# Substitutions in a minibinder for a DnaA domain-containing protein

The target is the chromosomal replication initiator protein DnaA domain-containing protein from unclassified Pelagibacteraceae.

Target sequence, possibly a single domain: MQTFLSFESSNDDQLIESSENELAIRALQENKKYVFISGPNKSGKTSLAKRFSEKNKKKLINDIPEKLVFDTGVYLDLNQLPLKSENFFHFLQYFLSNNLSLTILSNQSFDDSSNISGIIPDTLSRLKLFTFITIDPPQDQLLFLLIEKFLKNKSISVQPKIIKHIMNYIERTYDDAFKAAEAINHLLYENNHNINLSLISDYYEQIQRPLS

Starting binder sequence: SKEEIEEVEREIKHLEKLYERELKKYEEKQKKFEEKMKELEEDDSLDEDDKQFLYNLIESAYNSNERYFRRFESEYHRKKRRLERELRRLRRSS

A model of the two together, with the target as the first chain:
Amino acid sequence: MQTFLSFESSNDDQLIESSENELAIRALQENKKYVFISGPNKSGKTSLAKRFSEKNKKKLINDIPEKLVFDTGVYLDLNQLPLKSENFFHFLQYFLSNNLSLTILSNQSFDDSSNISGIIPDTLSRLKLFTFITIDPPQDQLLFLLIEKFLKNKSISVQPKIIKHIMNYIERTYDDAFKAAEAINHLLYENNHNINLSLISDYYEQIQRPLS
Amino acid sequence: SKEEIEEVEREIKHLEKLYERELKKYEEKQKKFEEKMKELEEDDSLDEDDKQFLYNLIESAYNSNERYFRRFESEYHRKKRRLERELRRLRRSS
């Protein structure tokens, strides 16, 4: 029996292009051969991987296979990379040795000491050939658009003042933009499809730390 | 009205709390980058090429975080001035 809904709900094609992801988009548009893109959950990494692997005619994978047999360059979209393993070293070496392109998109970054500790020197040697790019946390313009987008995914439309107001109570993260849309949905449900500035203020004051 | 004044005061208070949290996160993150760069310089298990590679990544992250925070800080000041003007307007009309 076939699953029939895997690609229809791909909201990943609704990537918001912004200054926060501009360097990542540019590197992917230029089809750079060895790229490592770091970004948090919900930052659009999966949308970037889908869009540019298709555009650049590369295979998209979500895990490192045990047997490495590829005839094209690859996009690896995998948040938890086995950075310290010989498996990751062999994965990198395969693409370098066969002169095939490799683009990695992950939550992990090499400015984090927990990710650097224990990396073998051979892995570092291969990583030196990569262009490293980080997707920035959202500033206010992107944060607004993200909340609006997440609300539209729920078939919810609110006045801009509601979104602008809730932005005072959340951290500037992609996850908090998503949680803000969840909060608006919750408040509308609890209040007979009604929402106002005081309901938002009361909600965040009840949970004590709206930015945690 | 009195209710409108109170809501703007609540907004300013929460905006100030947001700024303090973001400043603390920024300062803690910059301190961690500085500590990591120092640890890297002292790490005898890495050759100089490896040290330079990792140092450049950390330095890039340090500079990017500073640019991010300065933009956030600029937007914070703009938003706070807007709210303070609104508060003065409401107080005059009451």

All structures and binding outcomes described here are computed, and none has been measured.

## Step 1: p.Phe72Tyr

What does adding a hydroxyl to Phe72, in the binder's second helix, do? The variant is about level by the score, so the starting sequence remains the working design. Either ring rests against target Arg172, and a new contact between binder Leu18 and target Ile170 brings no clear benefit.

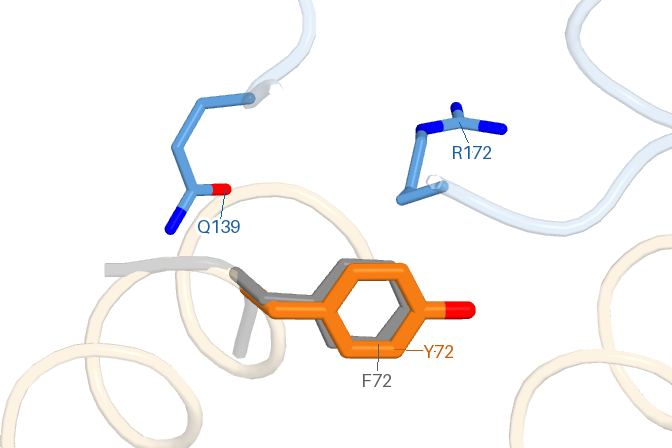
Binder p.Phe72Tyr is shown with the old side chain in gray, the new one in orange, and target Gln139 and Arg172 in blue. These views use one predicted model apiece and draw its polar contacts as dashes; only those that persist from model to model count as bonds in the text.

## Step 2: p.Glu11Asp + p.Leu57Phe + p.Phe72Leu

How does a shorter acid in helix 1 fare alongside a leucine and phenylalanine exchange in helix 2? It is inferior by the score and is set aside. Binder Glu11 hydrogen-bonds to target His165 and Asn168, whereas Asp11 bonds to target Tyr169 instead. Phe57 keeps leucine's target partners, Phe110 and Phe132, but Leu72 hardly reaches target Arg172. Either loss could contribute.

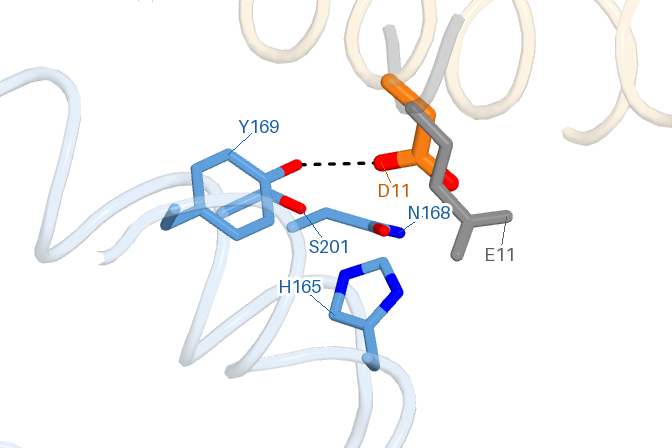
Binder p.Glu11Asp appears with target His165, Asn168, Tyr169 and Ser201.

## Step 3: p.Arg82Glu

Does reversing a charge late in helix 2 matter? By the score it makes little difference, and Arg82 stays. Neither side chain has a lasting contact with the target, which probably explains the tolerance.

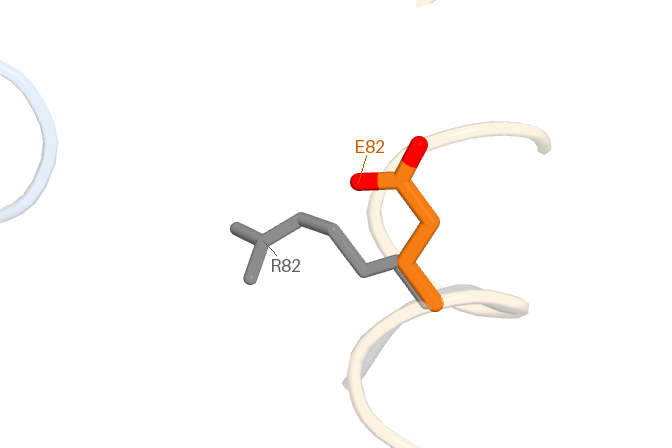
Binder p.Arg82Glu has no target residue near enough to draw.

## Step 4: p.Leu46Val + p.Asp49Glu + p.Tyr68Ser

What if a loop leucine shrinks while helix 2 gains a longer acid and loses a ring? The result is inferior by the score and is dropped. Binder Glu49 gains a salt bridge to target Lys128, but Val46 loses a marginal contact with target Leu124. Ser68 retains the backbone hydrogen bond to target Gln139 while giving up the ring's packing against target Pro137 and Gln139, a plausible cost.

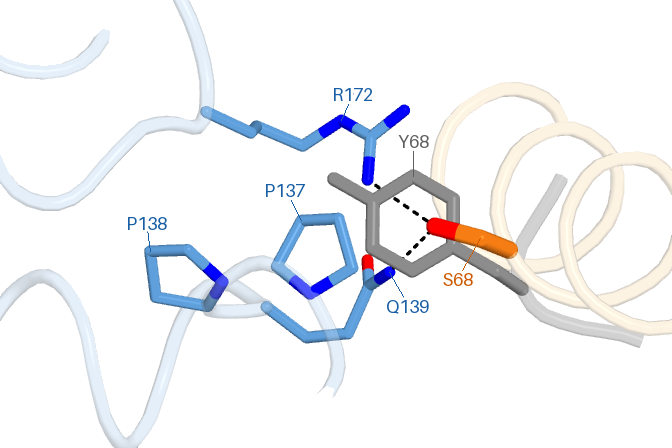
Binder p.Tyr68Ser is drawn beside target Pro137, Pro138, Gln139 and Arg172.

## Step 5: p.Leu57Tyr + p.Ser64His + p.Glu75Asn

What follows from placing two rings and a neutral amide along helix 2? The combination is superior by the score and becomes the working design. Binder Tyr57 keeps leucine's packing with target Phe110 and Phe132, reaches target Asp111, and hydrogen-bonds to the Phe110 backbone. His64 preserves serine's hydrogen bond to target Asp136 and also lies against it. Asn75 removes a negative charge near target Asp140, presumably easing repulsion. All three make chemical sense, but their contributions cannot be separated.

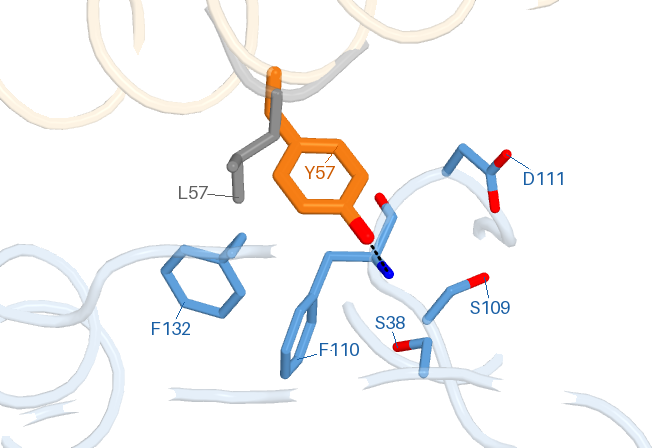
Binder p.Leu57Tyr is shown among target Ser38, Ser109, Phe110, Asp111 and Phe132.

## Step 6: p.Glu11Tyr + p.His14Lys + p.Asp49Glu

How do tyrosine and lysine in helix 1 combine with the longer acid at position 49? They prove inferior by the score, and none is kept. Binder Lys14 and Glu49 form salt bridges with target Glu205 and Lys128, respectively. However, Tyr11 loses glutamate's hydrogen bonds, and binder Glu7 loses contact with target His165 and Leu197. The bulky ring may disturb how this end of the helix sits.

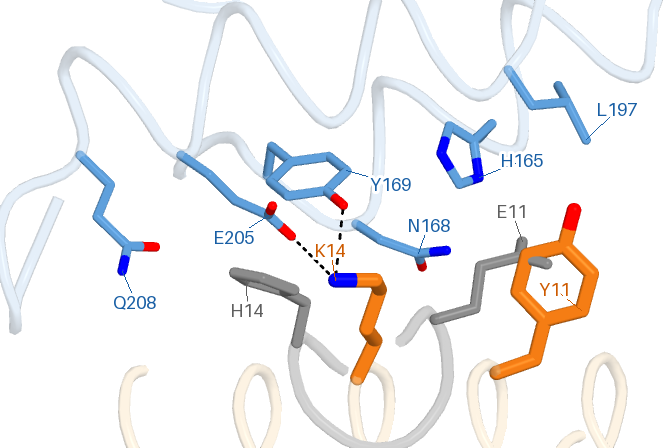
Binder p.Glu11Tyr + p.His14Lys appears with target His165, Asn168, Tyr169, Leu197, Glu205 and Gln208.

## Step 7: p.Glu7Tyr + p.Glu11Ser

What happens when two helix 1 glutamates become neutral? The score is roughly unchanged, and the working design stands. Binder Tyr7 still lies against target His165 and Leu197 but lacks glutamate's hydrogen bonds, while Ser11 bonds only to His165. These acids appear replaceable, although opposing effects could be cancelling.

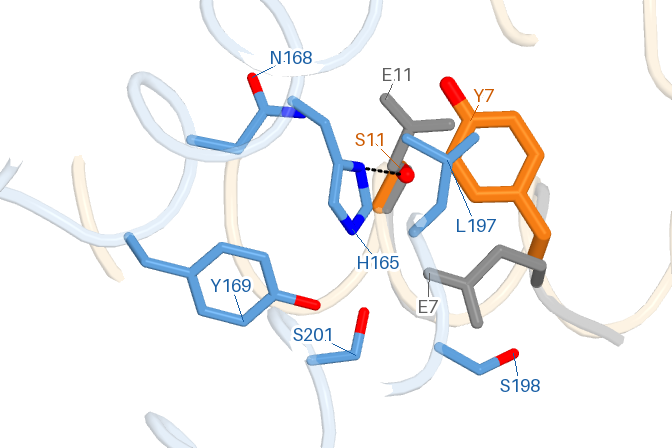
Binder p.Glu7Tyr + p.Glu11Ser is drawn with target His165, Asn168, Tyr169, Leu197, Ser198 and Ser201.

## Step 8: p.Glu11Ala

And if position 11 alone is trimmed to a methyl group? This design is superior by the score, so Ala11 is carried forward. The hydrogen bonds to target His165 and Asn168 disappear, and alanine only grazes the surface. Binder Glu7 trades target His165 for packing against Ser198, while binder Leu18 meets target Glu171. The contacts offer no clear explanation. Perhaps glutamate's hydrogen bonds do not repay the cost of stripping water from its charge.

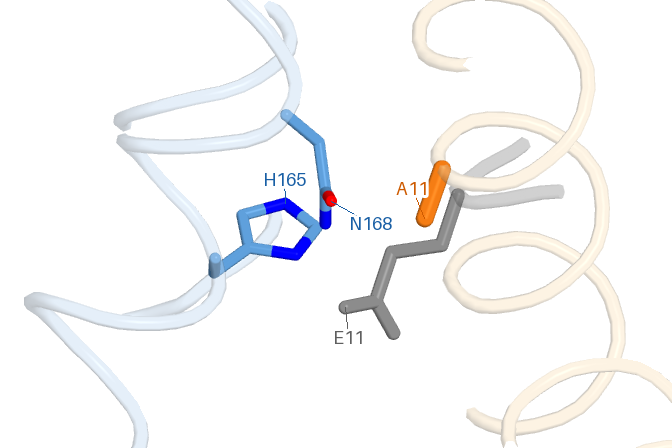
Binder p.Glu11Ala is shown beside target His165 and Asn168.

## Step 9: p.Tyr57Phe + p.Ala61Leu

What comes of removing a hydroxyl and enlarging the residue one turn along helix 2? The pair is comparable by the score and is not adopted. Binder Phe57 loses the hydrogen bond to the target's Phe110 backbone and the contact with Asp111, but still meets target Phe110 and Phe132. Leu61 now covers Asp111, which may compensate.

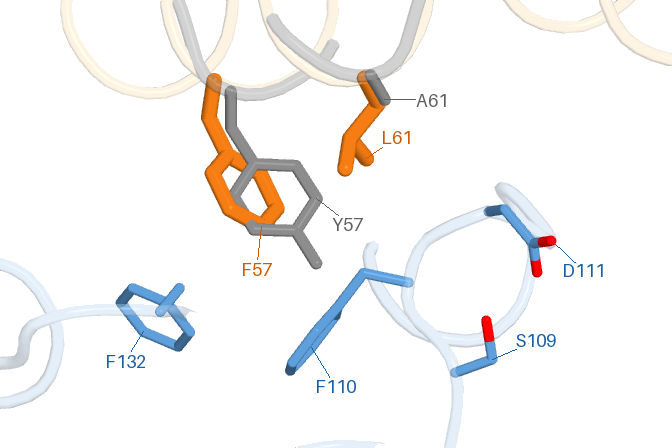
Binder p.Tyr57Phe + p.Ala61Leu appears with target Ser109, Phe110, Asp111 and Phe132.

## Step 10: p.Lys25Val + p.Leu54Ser

How does the binder respond to a smaller side chain in each helix? It is far inferior by the score, and both substitutions are discarded. Binder Val25 cannot replace lysine's salt bridge to target Glu171, and Ser54 loses leucine's hydrophobic contact with target Ile116 and Leu124. Binder Ile58, His64 and Tyr68 also lose interactions, suggesting that the disturbance spreads along helix 2.

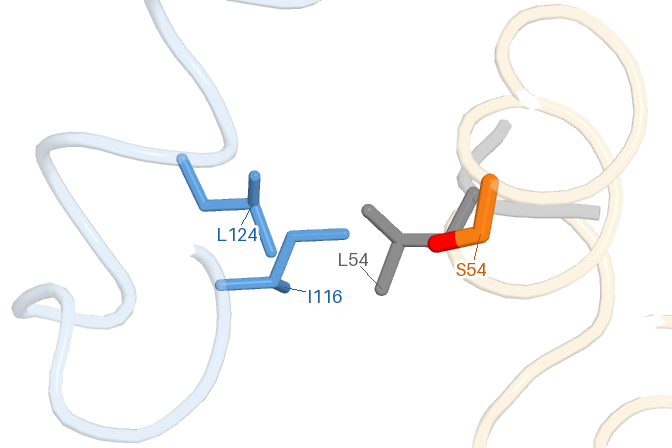
Binder p.Leu54Ser is drawn with target Ile116 and Leu124.

## Step 11: p.Glu7Val + p.Asp50Leu

What if an acid near the start of each helix turns hydrophobic? By the score the variant is superior, and it takes over as the working design. Binder Val7 keeps the packing against target Leu197 and Ser198 without the hydrogen bond to Ser201. Leu50 gives up a salt bridge to target Lys128 but spreads across target Pro121, Leu124, Ser125 and Lys128. Burying nonpolar surface may be worth more here than an ion pair, though neither substitution is tested alone.

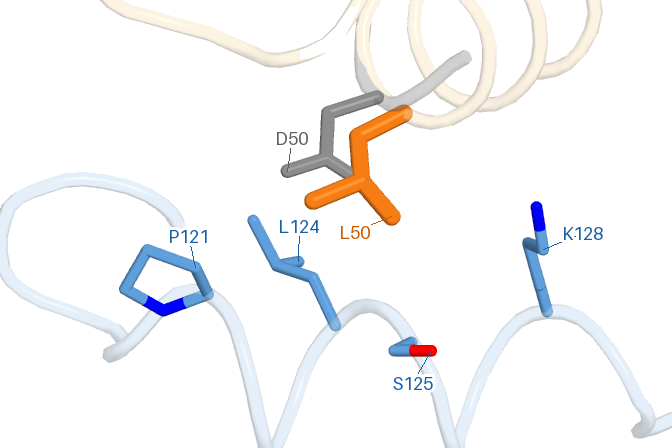
Binder p.Asp50Leu is shown among target Pro121, Leu124, Ser125 and Lys128.

## Step 12: p.Leu18Trp + p.Tyr68Val + p.Lys79Gln

What results when helix 1 gains a large ring and helix 2 loses a ring and a charge? The design is inferior by the score, by a wide margin, and is left behind. Binder Trp18 adds contact with target Ile170, and Gln79 exchanges a hydrogen bond to the target's Lys164 backbone for bonds to Asn168 and Arg172. Val68 retains only target Pro137, losing tyrosine's hydrogen bonds and wider packing. As in step 4, removing this ring is a likely but unproven cause.

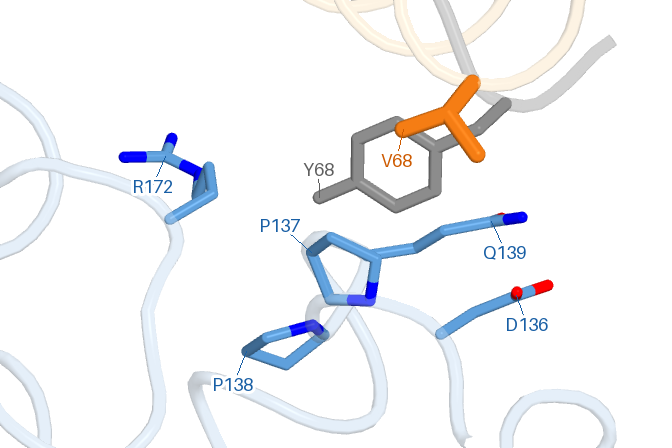
Binder p.Tyr68Val appears with target Asp136, Pro137, Pro138, Gln139 and Arg172.

## Step 13: p.Ala11Leu + p.Arg71Asn + p.Lys79Glu

How does more bulk at position 11 fare with two basic residues replaced in helix 2? The score places it far inferior, so nothing is retained. Binder Leu11 presses against target His165, Asn168 and Tyr169. Asn71 loses arginine's hydrogen bond to target Ser19, and Glu79 swaps the bond to the target's Lys164 backbone for a salt bridge with that residue. The contacts alone do not explain so large a drop, though crowding at position 11 is possible.

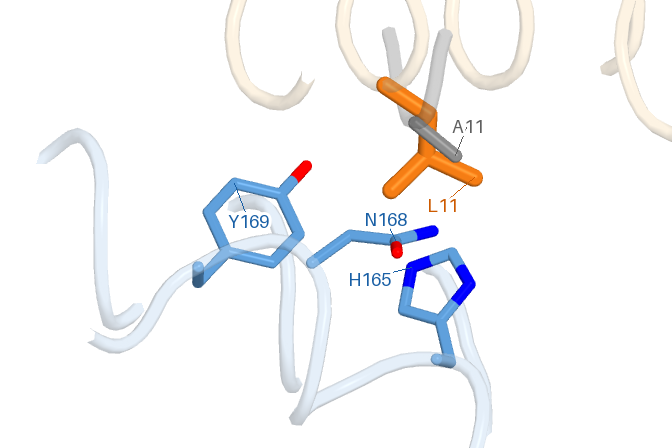
Binder p.Ala11Leu is drawn beside target His165, Asn168 and Tyr169.

## Step 14: p.Phe72Tyr

What does the hydroxyl from step 1 do in the current working design? Again the two versions are about equal by the score, and Phe72 stays. Both rings contact target Arg172, and added packing by binder Ala11 and Leu18 yields no evident advantage.

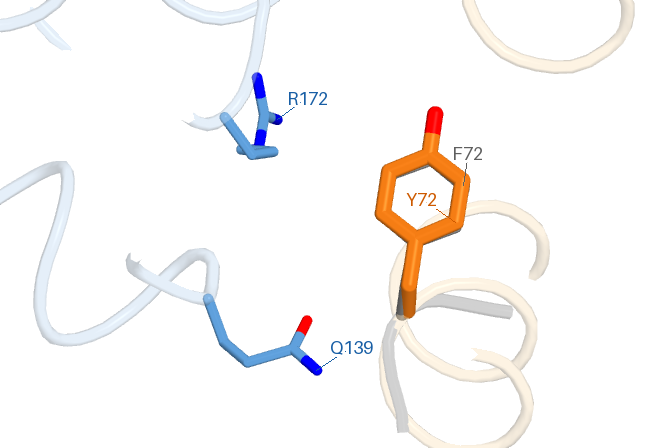
Binder p.Phe72Tyr is shown with target Gln139 and Arg172.

## Step 15: p.Leu18Phe + p.Leu83Val

What if a helix 1 leucine grows while a helix 2 leucine shrinks? This pair is inferior by the score and is not kept. Binder Phe18 reaches target Arg172 as well as Glu171, but binder Arg21 loses its salt bridge to Glu171, as also happens in the Trp18 variant. Val83 loses only a faint contact with target Asn168. A ring at position 18 may unsettle the neighboring ion pair.

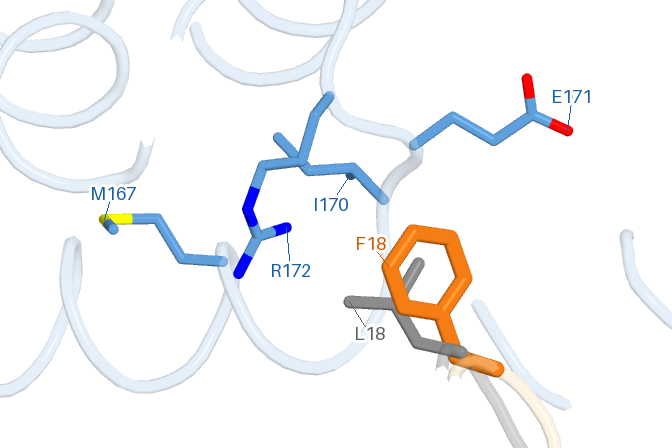
Binder p.Leu18Phe appears with target Met167, Ile170, Glu171 and Arg172.

## Step 16: p.Arg21His + p.Phe33Tyr + p.Arg71Thr

What is the effect of replacing an arginine in each helix and adding a hydroxyl at position 33? It is close to a tie by the score, leaving the working design unchanged. Binder His21 replaces the salt bridge to target Glu171 with a hydrogen bond and packing, and Tyr33 adds a hydrogen bond to target Asp111. Thr71 keeps target Gln139 but loses Ser19. Gains and losses may balance.

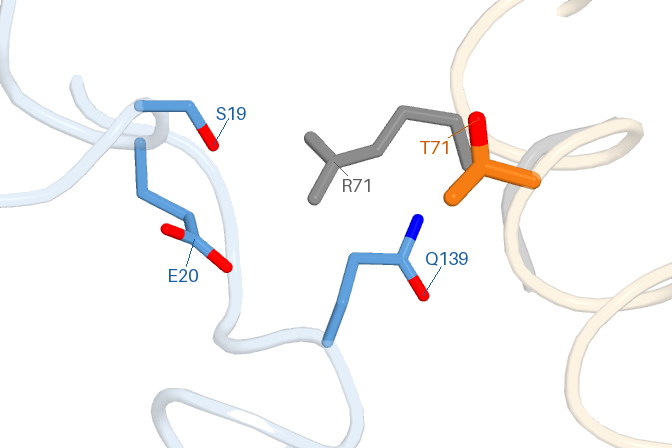
Binder p.Arg71Thr is drawn with target Ser19, Glu20 and Gln139.

## Step 17: p.Leu18Glu + p.Arg71Lys + p.Leu83Ala

How does an acid at position 18 do alongside lysine and alanine in helix 2? It comes out inferior by the score and is set aside. Binder Glu18 forms a salt bridge with target Arg172 but loses leucine's packing against target Glu171, whose like charge may be unwelcome. Lys71 lacks the hydrogen bond to target Ser19, and Ala83 has no stable target partner.

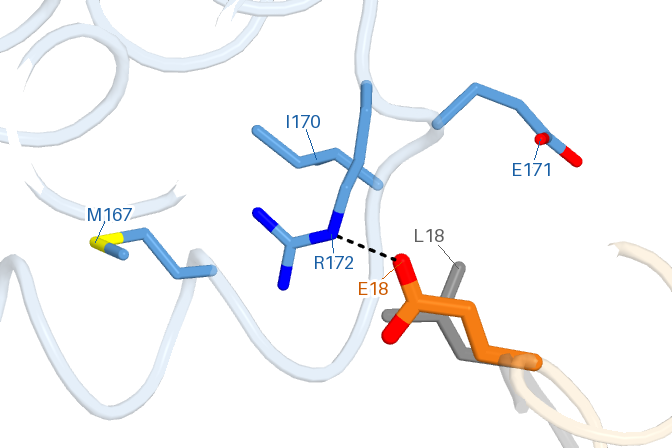
Binder p.Leu18Glu is shown beside target Met167, Ile170, Glu171 and Arg172.

## What the predictions favor

The best design is the one from step 11, which is far superior to the start by the score and has a confidently predicted interface. It carries p.Glu7Val + p.Glu11Ala + p.Asp50Leu + p.Leu57Tyr + p.Ser64His + p.Glu75Asn.

Final binder sequence: SKEEIEVVERAIKHLEKLYERELKKYEEKQKKFEEKMKELEEDDSLDEDLKQFLYNYIESAYNHNERYFRRFESNYHRKKRRLERELRRLRRSS

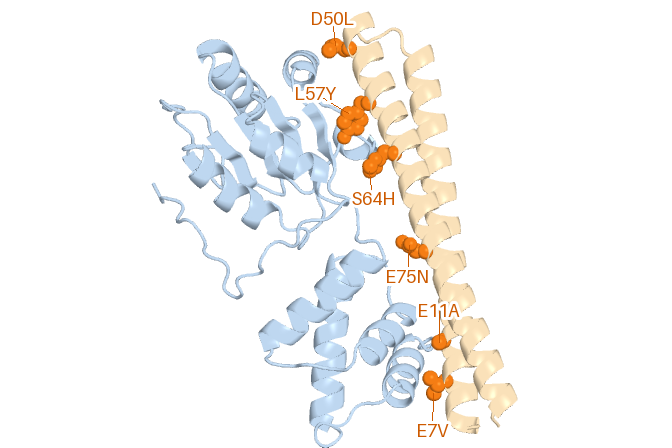
The final complex shows the target in pale blue and the binder in pale orange, with side chains that differ from the start as orange spheres.

Along binder helix 2, the predictions favor hydrophobic residues at positions 50, 53 and 54, covering the target surface around Leu124, Lys128 and Phe132, and an aromatic ring at 57 against target Phe110. Binder His64 and Tyr68 combine packing with hydrogen bonds along target Asp136 to Gln139, while a neutral residue at 75 suits target Asp140.

Along helix 1, they favor valine at 7 beside target Leu197, a small residue at 11 and leucine at 18. Basic or hydrogen-bonding side chains meet the target's acids: binder Arg10 and His14 face Glu205, and binder Arg21 and Lys25 face Glu171.

Only Ala11 earns its gain in isolation, so the other preferences are inferred from combined substitutions and modelled contacts. With that caution, the predictions argue against bulk at binder position 11, rings or an acid at 18, shrinking Leu54 or Tyr68, and removing Lys25. They also discourage giving up existing packing for a new salt bridge.